The target was a sulfurtransferase TusA family protein from Sulfolobaceae.

Target sequence: MKELEIKDACPSGFIQLMEVWKNIKGEEEIIIRTPWGGMVDDLKNWCKETGNEFLGYEKNGSETLIRLKLKR

Starting nanobody binder, numbered sequentially along its chain: QVQLQESGGGLVQAGGSLRLSCAASGRTSSIQMMGWFRQAPGKEREFVAAVMWSTGSTYNADSVKGRFTISRDNAKNTVSLQMNSLKPEDTAVYYCAALTLDVRTREPYLYWGQGTQVTVSS

Backbone model:
Amino acid sequence: MKELEIKDACPSGFIQLMEVWKNIKGEEEIIIRTPWGGMVDDLKNWCKETGNEFLGYEKNGSETLIRLKLKR
Amino acid sequence: QVQLQESGGGLVQAGGSLRLSCAASGRTSSIQMMGWFRQAPGKEREFVAAVMWSTGSTYNADSVKGRFTISRDNAKNTVSLQMNSLKPEDTAVYYCAALTLDVRTREPYLYWGQGTQVTVSS
């Protein structure tokens, strides 16, 4: 399981995610840690549009942990 | 291929307002986000604001929260930046950016406009 921290400007965070997705071999679960709670809904929509799976989220202090399953 | 064209820059007094606009053309269906970066002389290019194209969610740098508002017009493939309460520190070249994703190759790409100068005088 890979953990991805997205604290930077929003475009660079999504670029990081897309680069991870480009390089997976099969299916991989990842956890995204971000201070931007609004990213939950954006990632749900992104998964729907790209064929990836949104597994859930939880709040942890000032951060939100978002769990995705990336698929080739 | 996406082409971006900025407009709306200029000279303004501190405390004033400007509205920047950026129109996207070309293969616009691949756009995931659009937004603005800025670069002052001698400094690194820094993130200002962005909008997620499909949902309309907005993201703002801390330095501009409460003063700048990004908005989109999906029909025209245009993003705008309303800049209020401008400060001399906001002086920079403002660049429009578009993040695209080729879903076939999973290749992300970041396209840039030519930049528009914003100068805030004290």

All structures and all differences in binding were computed, not measured.

## Variant 1: P108T

The first change replaced Pro108 in the binder's CDR3, which rested against target Met18 and Glu19. The P108T variant showed reduced predicted binding. Threonine kept the contact with Met18 but lost Glu19, and it may also have left the loop less rigid. The starting design remained the parent.

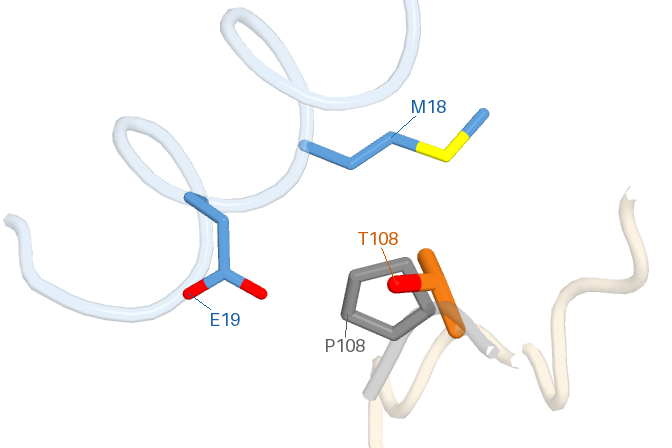
P108T is shown with the old side chain in gray, the new one in orange, and target Met18 and Glu19 in blue. Throughout, dashed lines are the polar contacts of just the one model drawn; only those that persist from model to model count as bonds in the text.

## Variant 2: Y59N

Binder Tyr59, in CDR2, lay against target Trp36 and hydrogen-bonded to Asp42. With Y59N in place, the binder was predicted to underperform the parent. Asparagine only grazed target Ala9 and Cys10, and was probably too short to replace either the ring or its hydroxyl. The change was discarded.

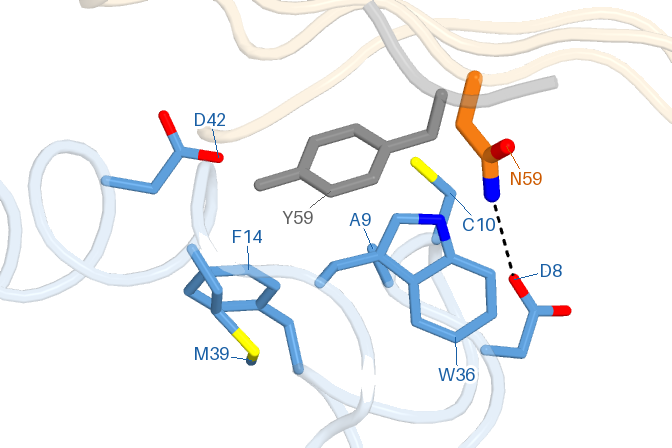
Y59N is shown with target residues including Ala9, Cys10, Trp36 and Asp42.

## Variant 3: R106F

In CDR3, binder Arg106 contacted target Trp21 and Lys22 and hydrogen-bonded to the Trp21 backbone. Given R106F, binding was expected to be greatly diminished, and arginine was kept. No reliable complex emerged, so the new contacts were unknown, but phenylalanine's side chain cannot donate that hydrogen bond.

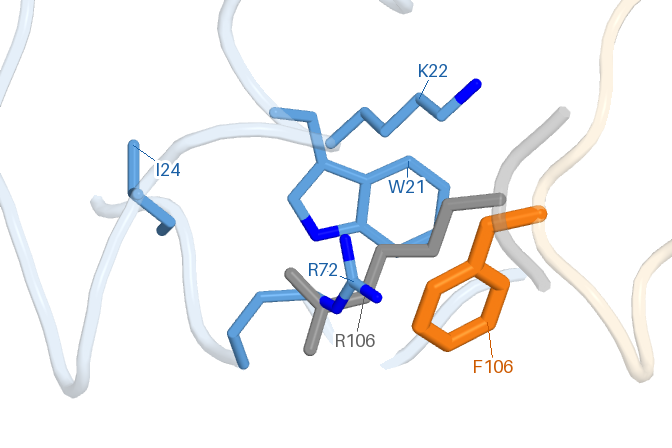
R106F is shown with target Trp21, Lys22, Ile24 and Arg72.

## Variant 4: S54L, L99E and P108D

Binder Ser54, in CDR2, hydrogen-bonded to target Asn45. In CDR3, Leu99 touched target Ile15 and Met18, and Pro108 touched Met18 and Glu19. Together, S54L, L99E and P108D likely made a far poorer binder than the parent, and none was retained. The binder could not be placed with confidence. Removing a hydrogen bond and bringing carboxylates near nonpolar side chains could both have been costly, but their effects were not separable.

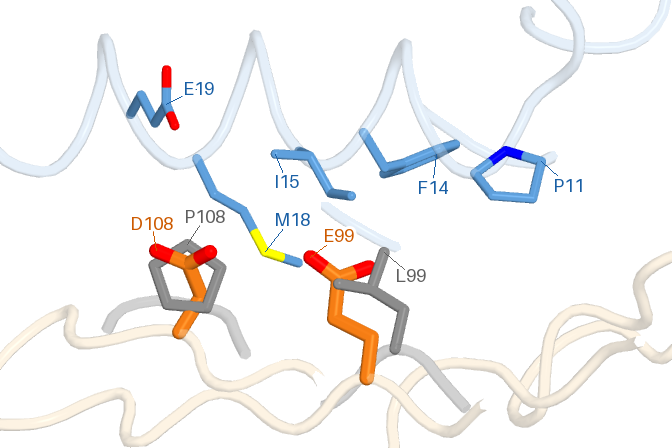
L99E and P108D are shown with target residues including Ile15, Met18 and Glu19.

## Variant 5: L99V

This change shortened binder Leu99, which met Ile15 and Met18 on a target helix. The L99V variant showed improved predicted binding and became the parent. Valine contacted target Pro11 and Ile15, while binder Gln32 shifted from target Met18 to Phe14. A compact nonpolar side chain may have let the binder settle better against the helix.

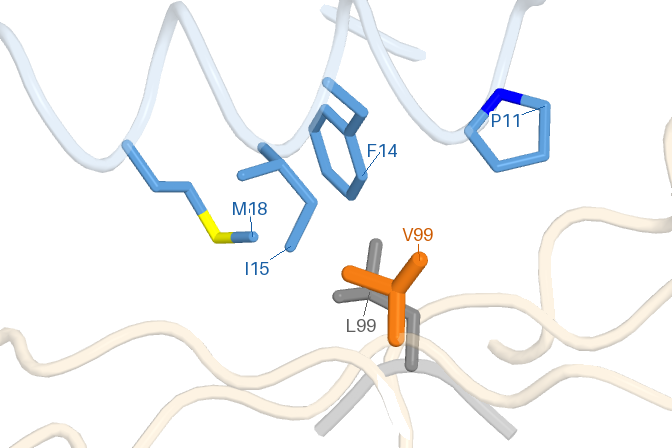
L99V is shown with target Pro11, Phe14, Ile15 and Met18.

## Variant 6: Y59W

In the new parent, binder Tyr59 touched target Cys10, Trp36 and Met39 and still hydrogen-bonded to Asp42. With Y59W in place, the binder was predicted to fall far short of the parent. Its position on the target was uncertain. Tryptophan is bulkier and lacks the hydroxyl, which suggested that an aromatic ring alone was insufficient. Tyrosine stayed.

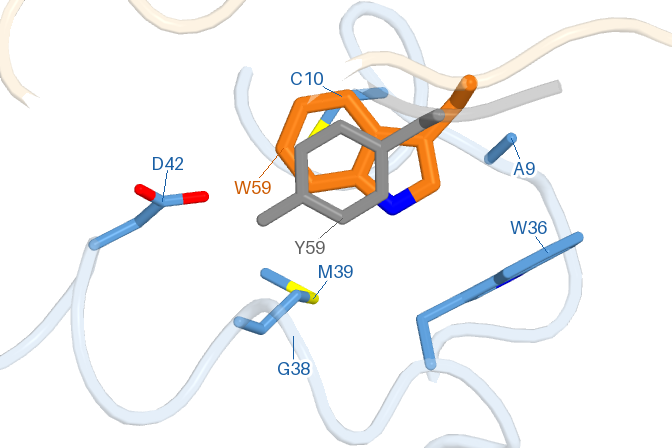
Y59W is shown with target residues including Cys10, Trp36, Met39 and Asp42.

## Variant 7: A50L, M52V and E107Y

In the binder's CDR2, Ala50 touched target Pro11, and Met52 touched target Phe14 and Asp42. In CDR3, Glu107 formed a salt bridge with target Lys22. Given A50L, M52V and E107Y, much weaker binding was expected, and the set was dropped. No dependable structure resulted. Crowding at position 50, lost reach at 52 and the missing salt bridge were all possible causes.

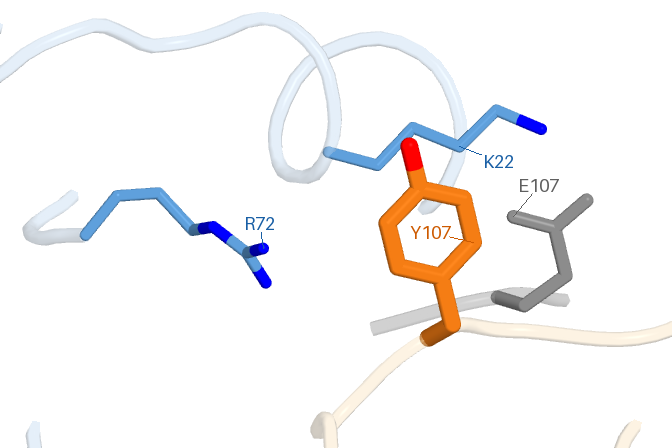
E107Y is shown with target Lys22 and Arg72.

## Variant 8: S57R

Binder Ser57, in CDR2, hydrogen-bonded to target Asp42. S57R likely made a far poorer binder than the parent and was not kept. Arginine lay against target Gly38 and Asp42 but formed neither a hydrogen bond nor a salt bridge. An opposite charge was apparently no substitute for a short, well-positioned donor.

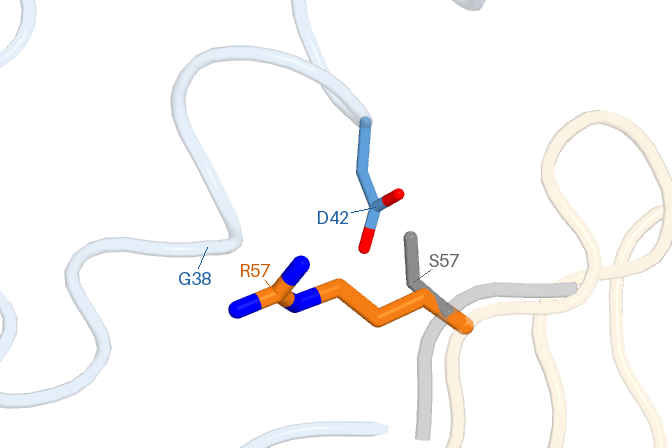
S57R is shown with target Gly38 and Asp42.

## Variant 9: M33F

Binder Met33, in CDR1, contacted target Cys10 and Pro11. The M33F variant showed sharply reduced predicted binding and was set aside. Phenylalanine touched target Pro11 and Phe14, but binder Val99 lost Pro11 and binder Pro108 lost target Glu19. Although other contacts appeared, the rigid ring may have disturbed a fit that flexible methionine allowed.

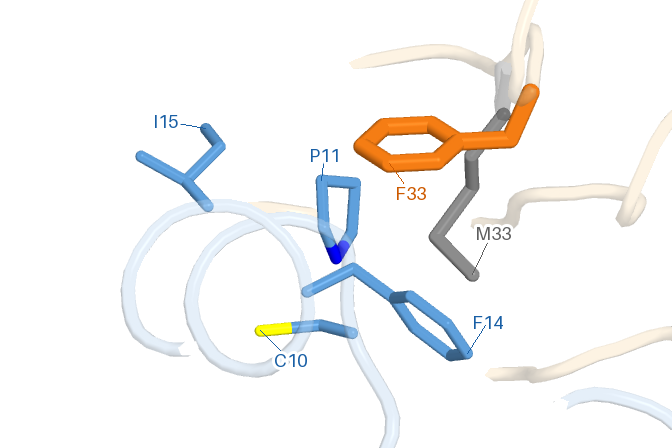
M33F is shown with target Cys10, Pro11, Phe14 and Ile15.

## Variant 10: Y109P

Binder Tyr109, in CDR3, only brushed target Ile15. With Y109P in place, the binder was predicted to underperform the parent by a wide margin, and no trustworthy binding geometry was found. So light a contact did not explain the loss. Proline, which restricts the backbone and removes its amide hydrogen, may have distorted the loop. The parent was unchanged.

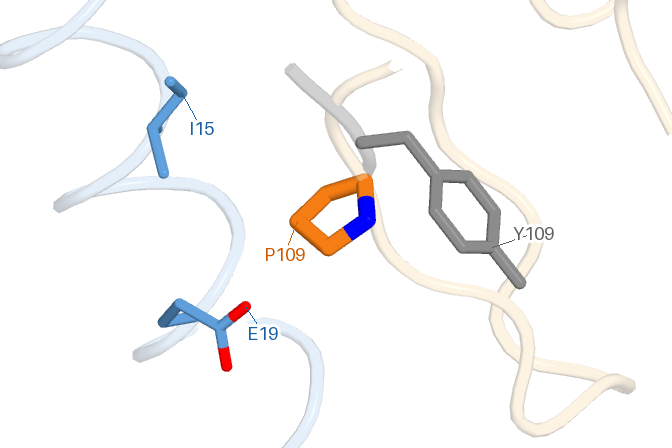
Y109P is shown with target Ile15 and Glu19.

## Variant 11: Y59N

Asparagine again replaced binder Tyr59, the partner of target Cys10, Trp36, Met39 and Asp42, this time alongside L99V. Given Y59N, binding was expected to be greatly diminished. Only a glancing contact with Cys10 remained, and binder Ala50 lost target Pro11. The results at this position suggested that tyrosine's size and hydroxyl worked together, and it was retained.

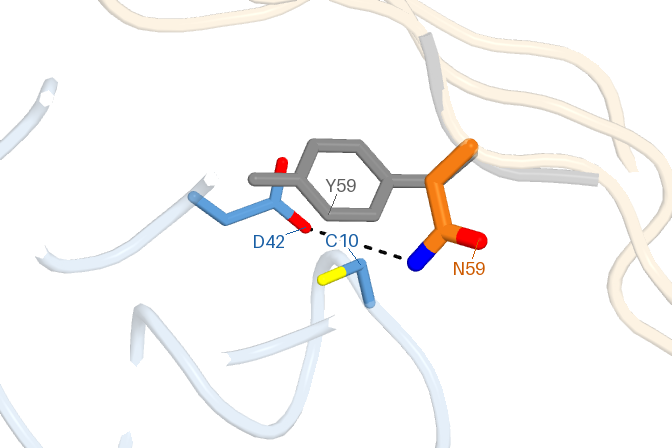
Y59N is shown with target Cys10 and Asp42, with the old binder laid onto the new pose.

## Variant 12: L110M

Binder Leu110, in CDR3, made marginal contact with target Ile15. L110M likely made a better binder than the parent and was carried forward with L99V. Methionine nestled against target Pro11 and Ile15, and the binder's framework Phe47 gained target Cys10. The unbranched chain probably reached a surface that leucine could not.

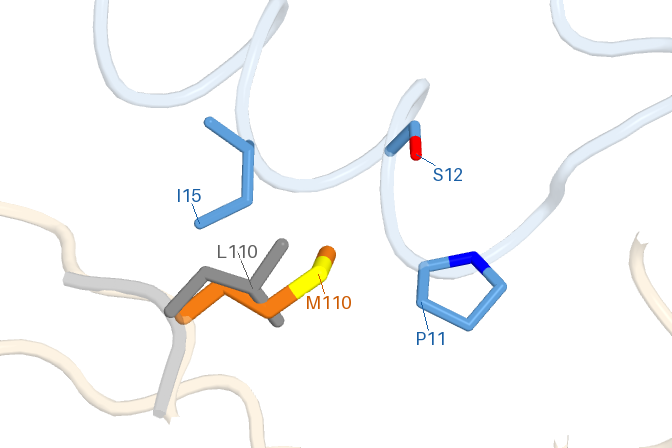
L110M is shown with target Pro11, Ser12 and Ile15.

## Variant 13: S30E, S57N and P108N

Binder Ser30, in CDR1, had no steady contact, while Ser57 hydrogen-bonded to target Asp42 and Pro108 touched target Met18 and Glu19. The variant with S30E, S57N and P108N showed reduced predicted binding and was discarded. Glu30 made no lasting contact, Asn57 kept the bond to Asp42, and Asn108 gained one to Glu19. Elsewhere, binder Phe47 lost target Asp8, and binder Tyr59 traded packing against target Met39 for a backbone hydrogen bond. These mixed shifts gave no clear cause.

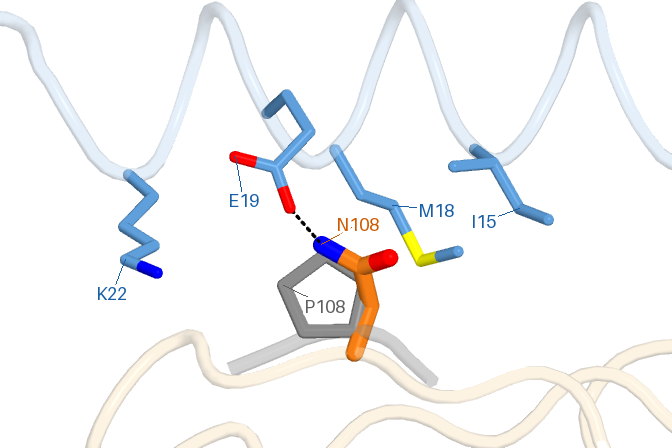
P108N is shown with target Ile15, Met18, Glu19 and Lys22.

## Variant 14: V103I

Binder Val103, in CDR3, made no persistent contact with the target. With V103I in place, the binder was predicted to roughly match the parent, which was kept. Isoleucine found no steady partner either, so its extra carbon probably added little. Binder Phe47 lost target Asp8 and Cys10 without evident cost.

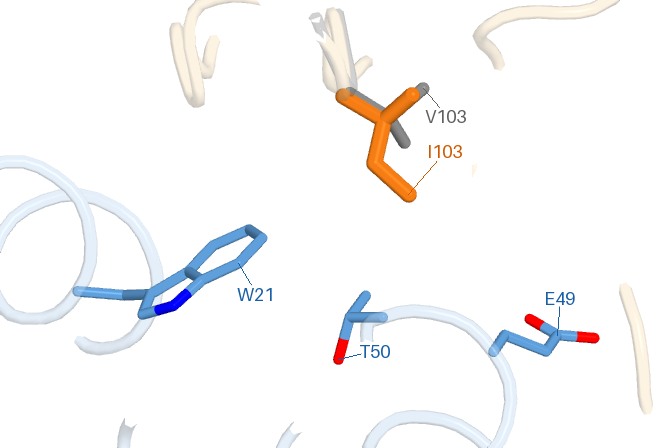
V103I is shown with target Trp21, Glu49 and Thr50.

## Variant 15: S57N, V103I and P108N

These changes replaced binder Ser57 beside target Asp42, the unengaged Val103, and Pro108 beside target Met18 and Glu19. Given S57N, V103I and P108N, binding was expected to be essentially unaltered, and the parent stood. Asn57 hydrogen-bonded to Asp42, Ile103 reached target Thr50, and Asn108 added a contact with target Ile15 and a hydrogen bond to Glu19. The added contacts thus brought no net predicted gain. Variant 13 had fared worse, which suggested that S30E was harmful, that V103I helped in this combination, or both.

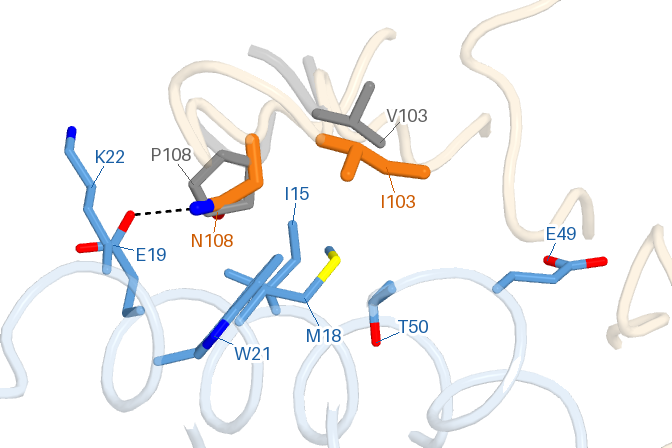
P108N and V103I are shown with target residues including Ile15, Met18, Glu19 and Thr50.

## Variant 16: L101F

Binder Leu101, in CDR3, sat against target Met18 and Trp21. L101F likely made a poorer binder than the parent and was dropped. Phenylalanine kept both partners, but binder Met110 lost target Ile15. The larger ring may have displaced the loop.

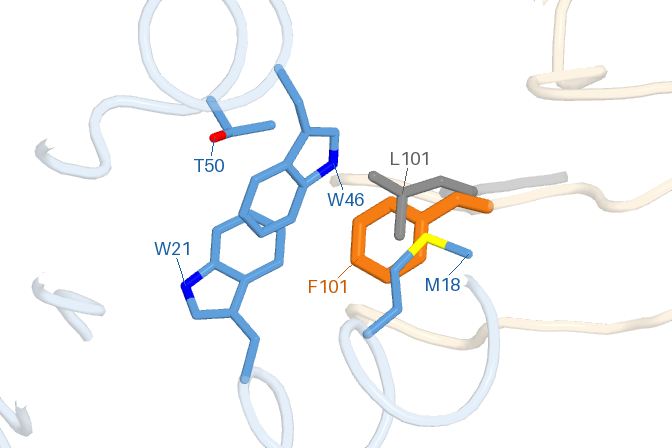
L101F is shown with target Met18, Trp21, Trp46 and Thr50.

## Variant 17: T100W, V103I and P108N

In the binder's CDR3, Thr100 grazed target Met18, Val103 had no steady partner, and Pro108 touched target Met18 and Glu19. The variant with T100W, V103I and P108N showed improved predicted binding and became the parent. Ile103 met target Thr50, and Asn108 hydrogen-bonded to Glu19. Binder Gln32 and Val99 gained Met18, and binder Met33 gained target Phe14, although some other contacts lapsed. Trp100 had no stable contact and may have influenced the loop's shape. It could not be credited alone, because variant 15 also differed at position 57.

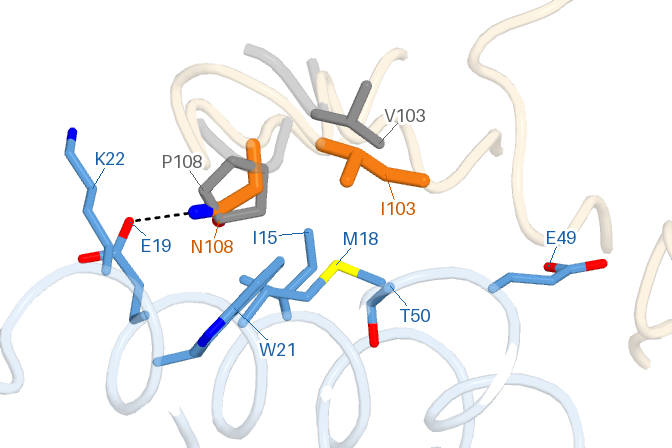
P108N and V103I are shown with target residues including Met18, Glu19, Trp21 and Thr50.

## The resulting design

The best design carried L99V, T100W, V103I, P108N and L110M. It was predicted to bind far better than the starting design, through a confidently modelled interface.

Final sequence: QVQLQESGGGLVQAGGSLRLSCAASGRTSSIQMMGWFRQAPGKEREFVAAVMWSTGSTYNADSVKGRFTISRDNAKNTVSLQMNSLKPEDTAVYYCAAVWLDIRTRENYMYWGQGTQVTVSS

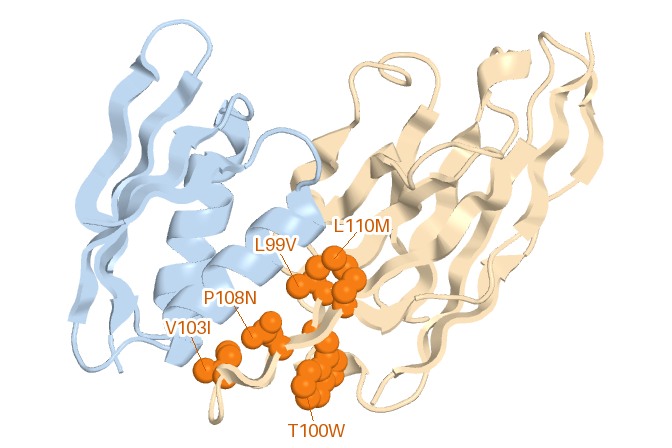
The whole final complex is shown with the target in pale blue, the binder in pale orange, and side chains that differ from the start as orange spheres.

The predictions favored a binder that covered target Pro11, Phe14, Ile15, Met18 and Trp21 with closely fitting nonpolar side chains. Compact Val99 and flexible Met110 each improved on leucine, working alongside binder Met33, Phe37, Phe47, Ala50, Met52 and Leu101.

Around this patch, they favored well-placed polar groups: binder Tyr59 and a short donor at position 57 for target Asp42, and binder Arg106 for the backbone of target Trp21. The best design also joined binder Ser54, Thr55, Glu107 and Asn108 to target Asn45, Asp42, Lys22 and Glu19, respectively, although none of these pairings was tested alone. Binder Trp100, Ile103 and Asn108 were favored only as a set.

The predictions disfavored phenylalanine at binder positions 33, 101 and 106, arginine at 57, asparagine or tryptophan at 59, threonine at 108 and proline at 109. Acidic residues at 99 and 108 were suspect, but appeared only in combination. Overall, shape and hydrogen-bond geometry seemed to matter more than added bulk or charge.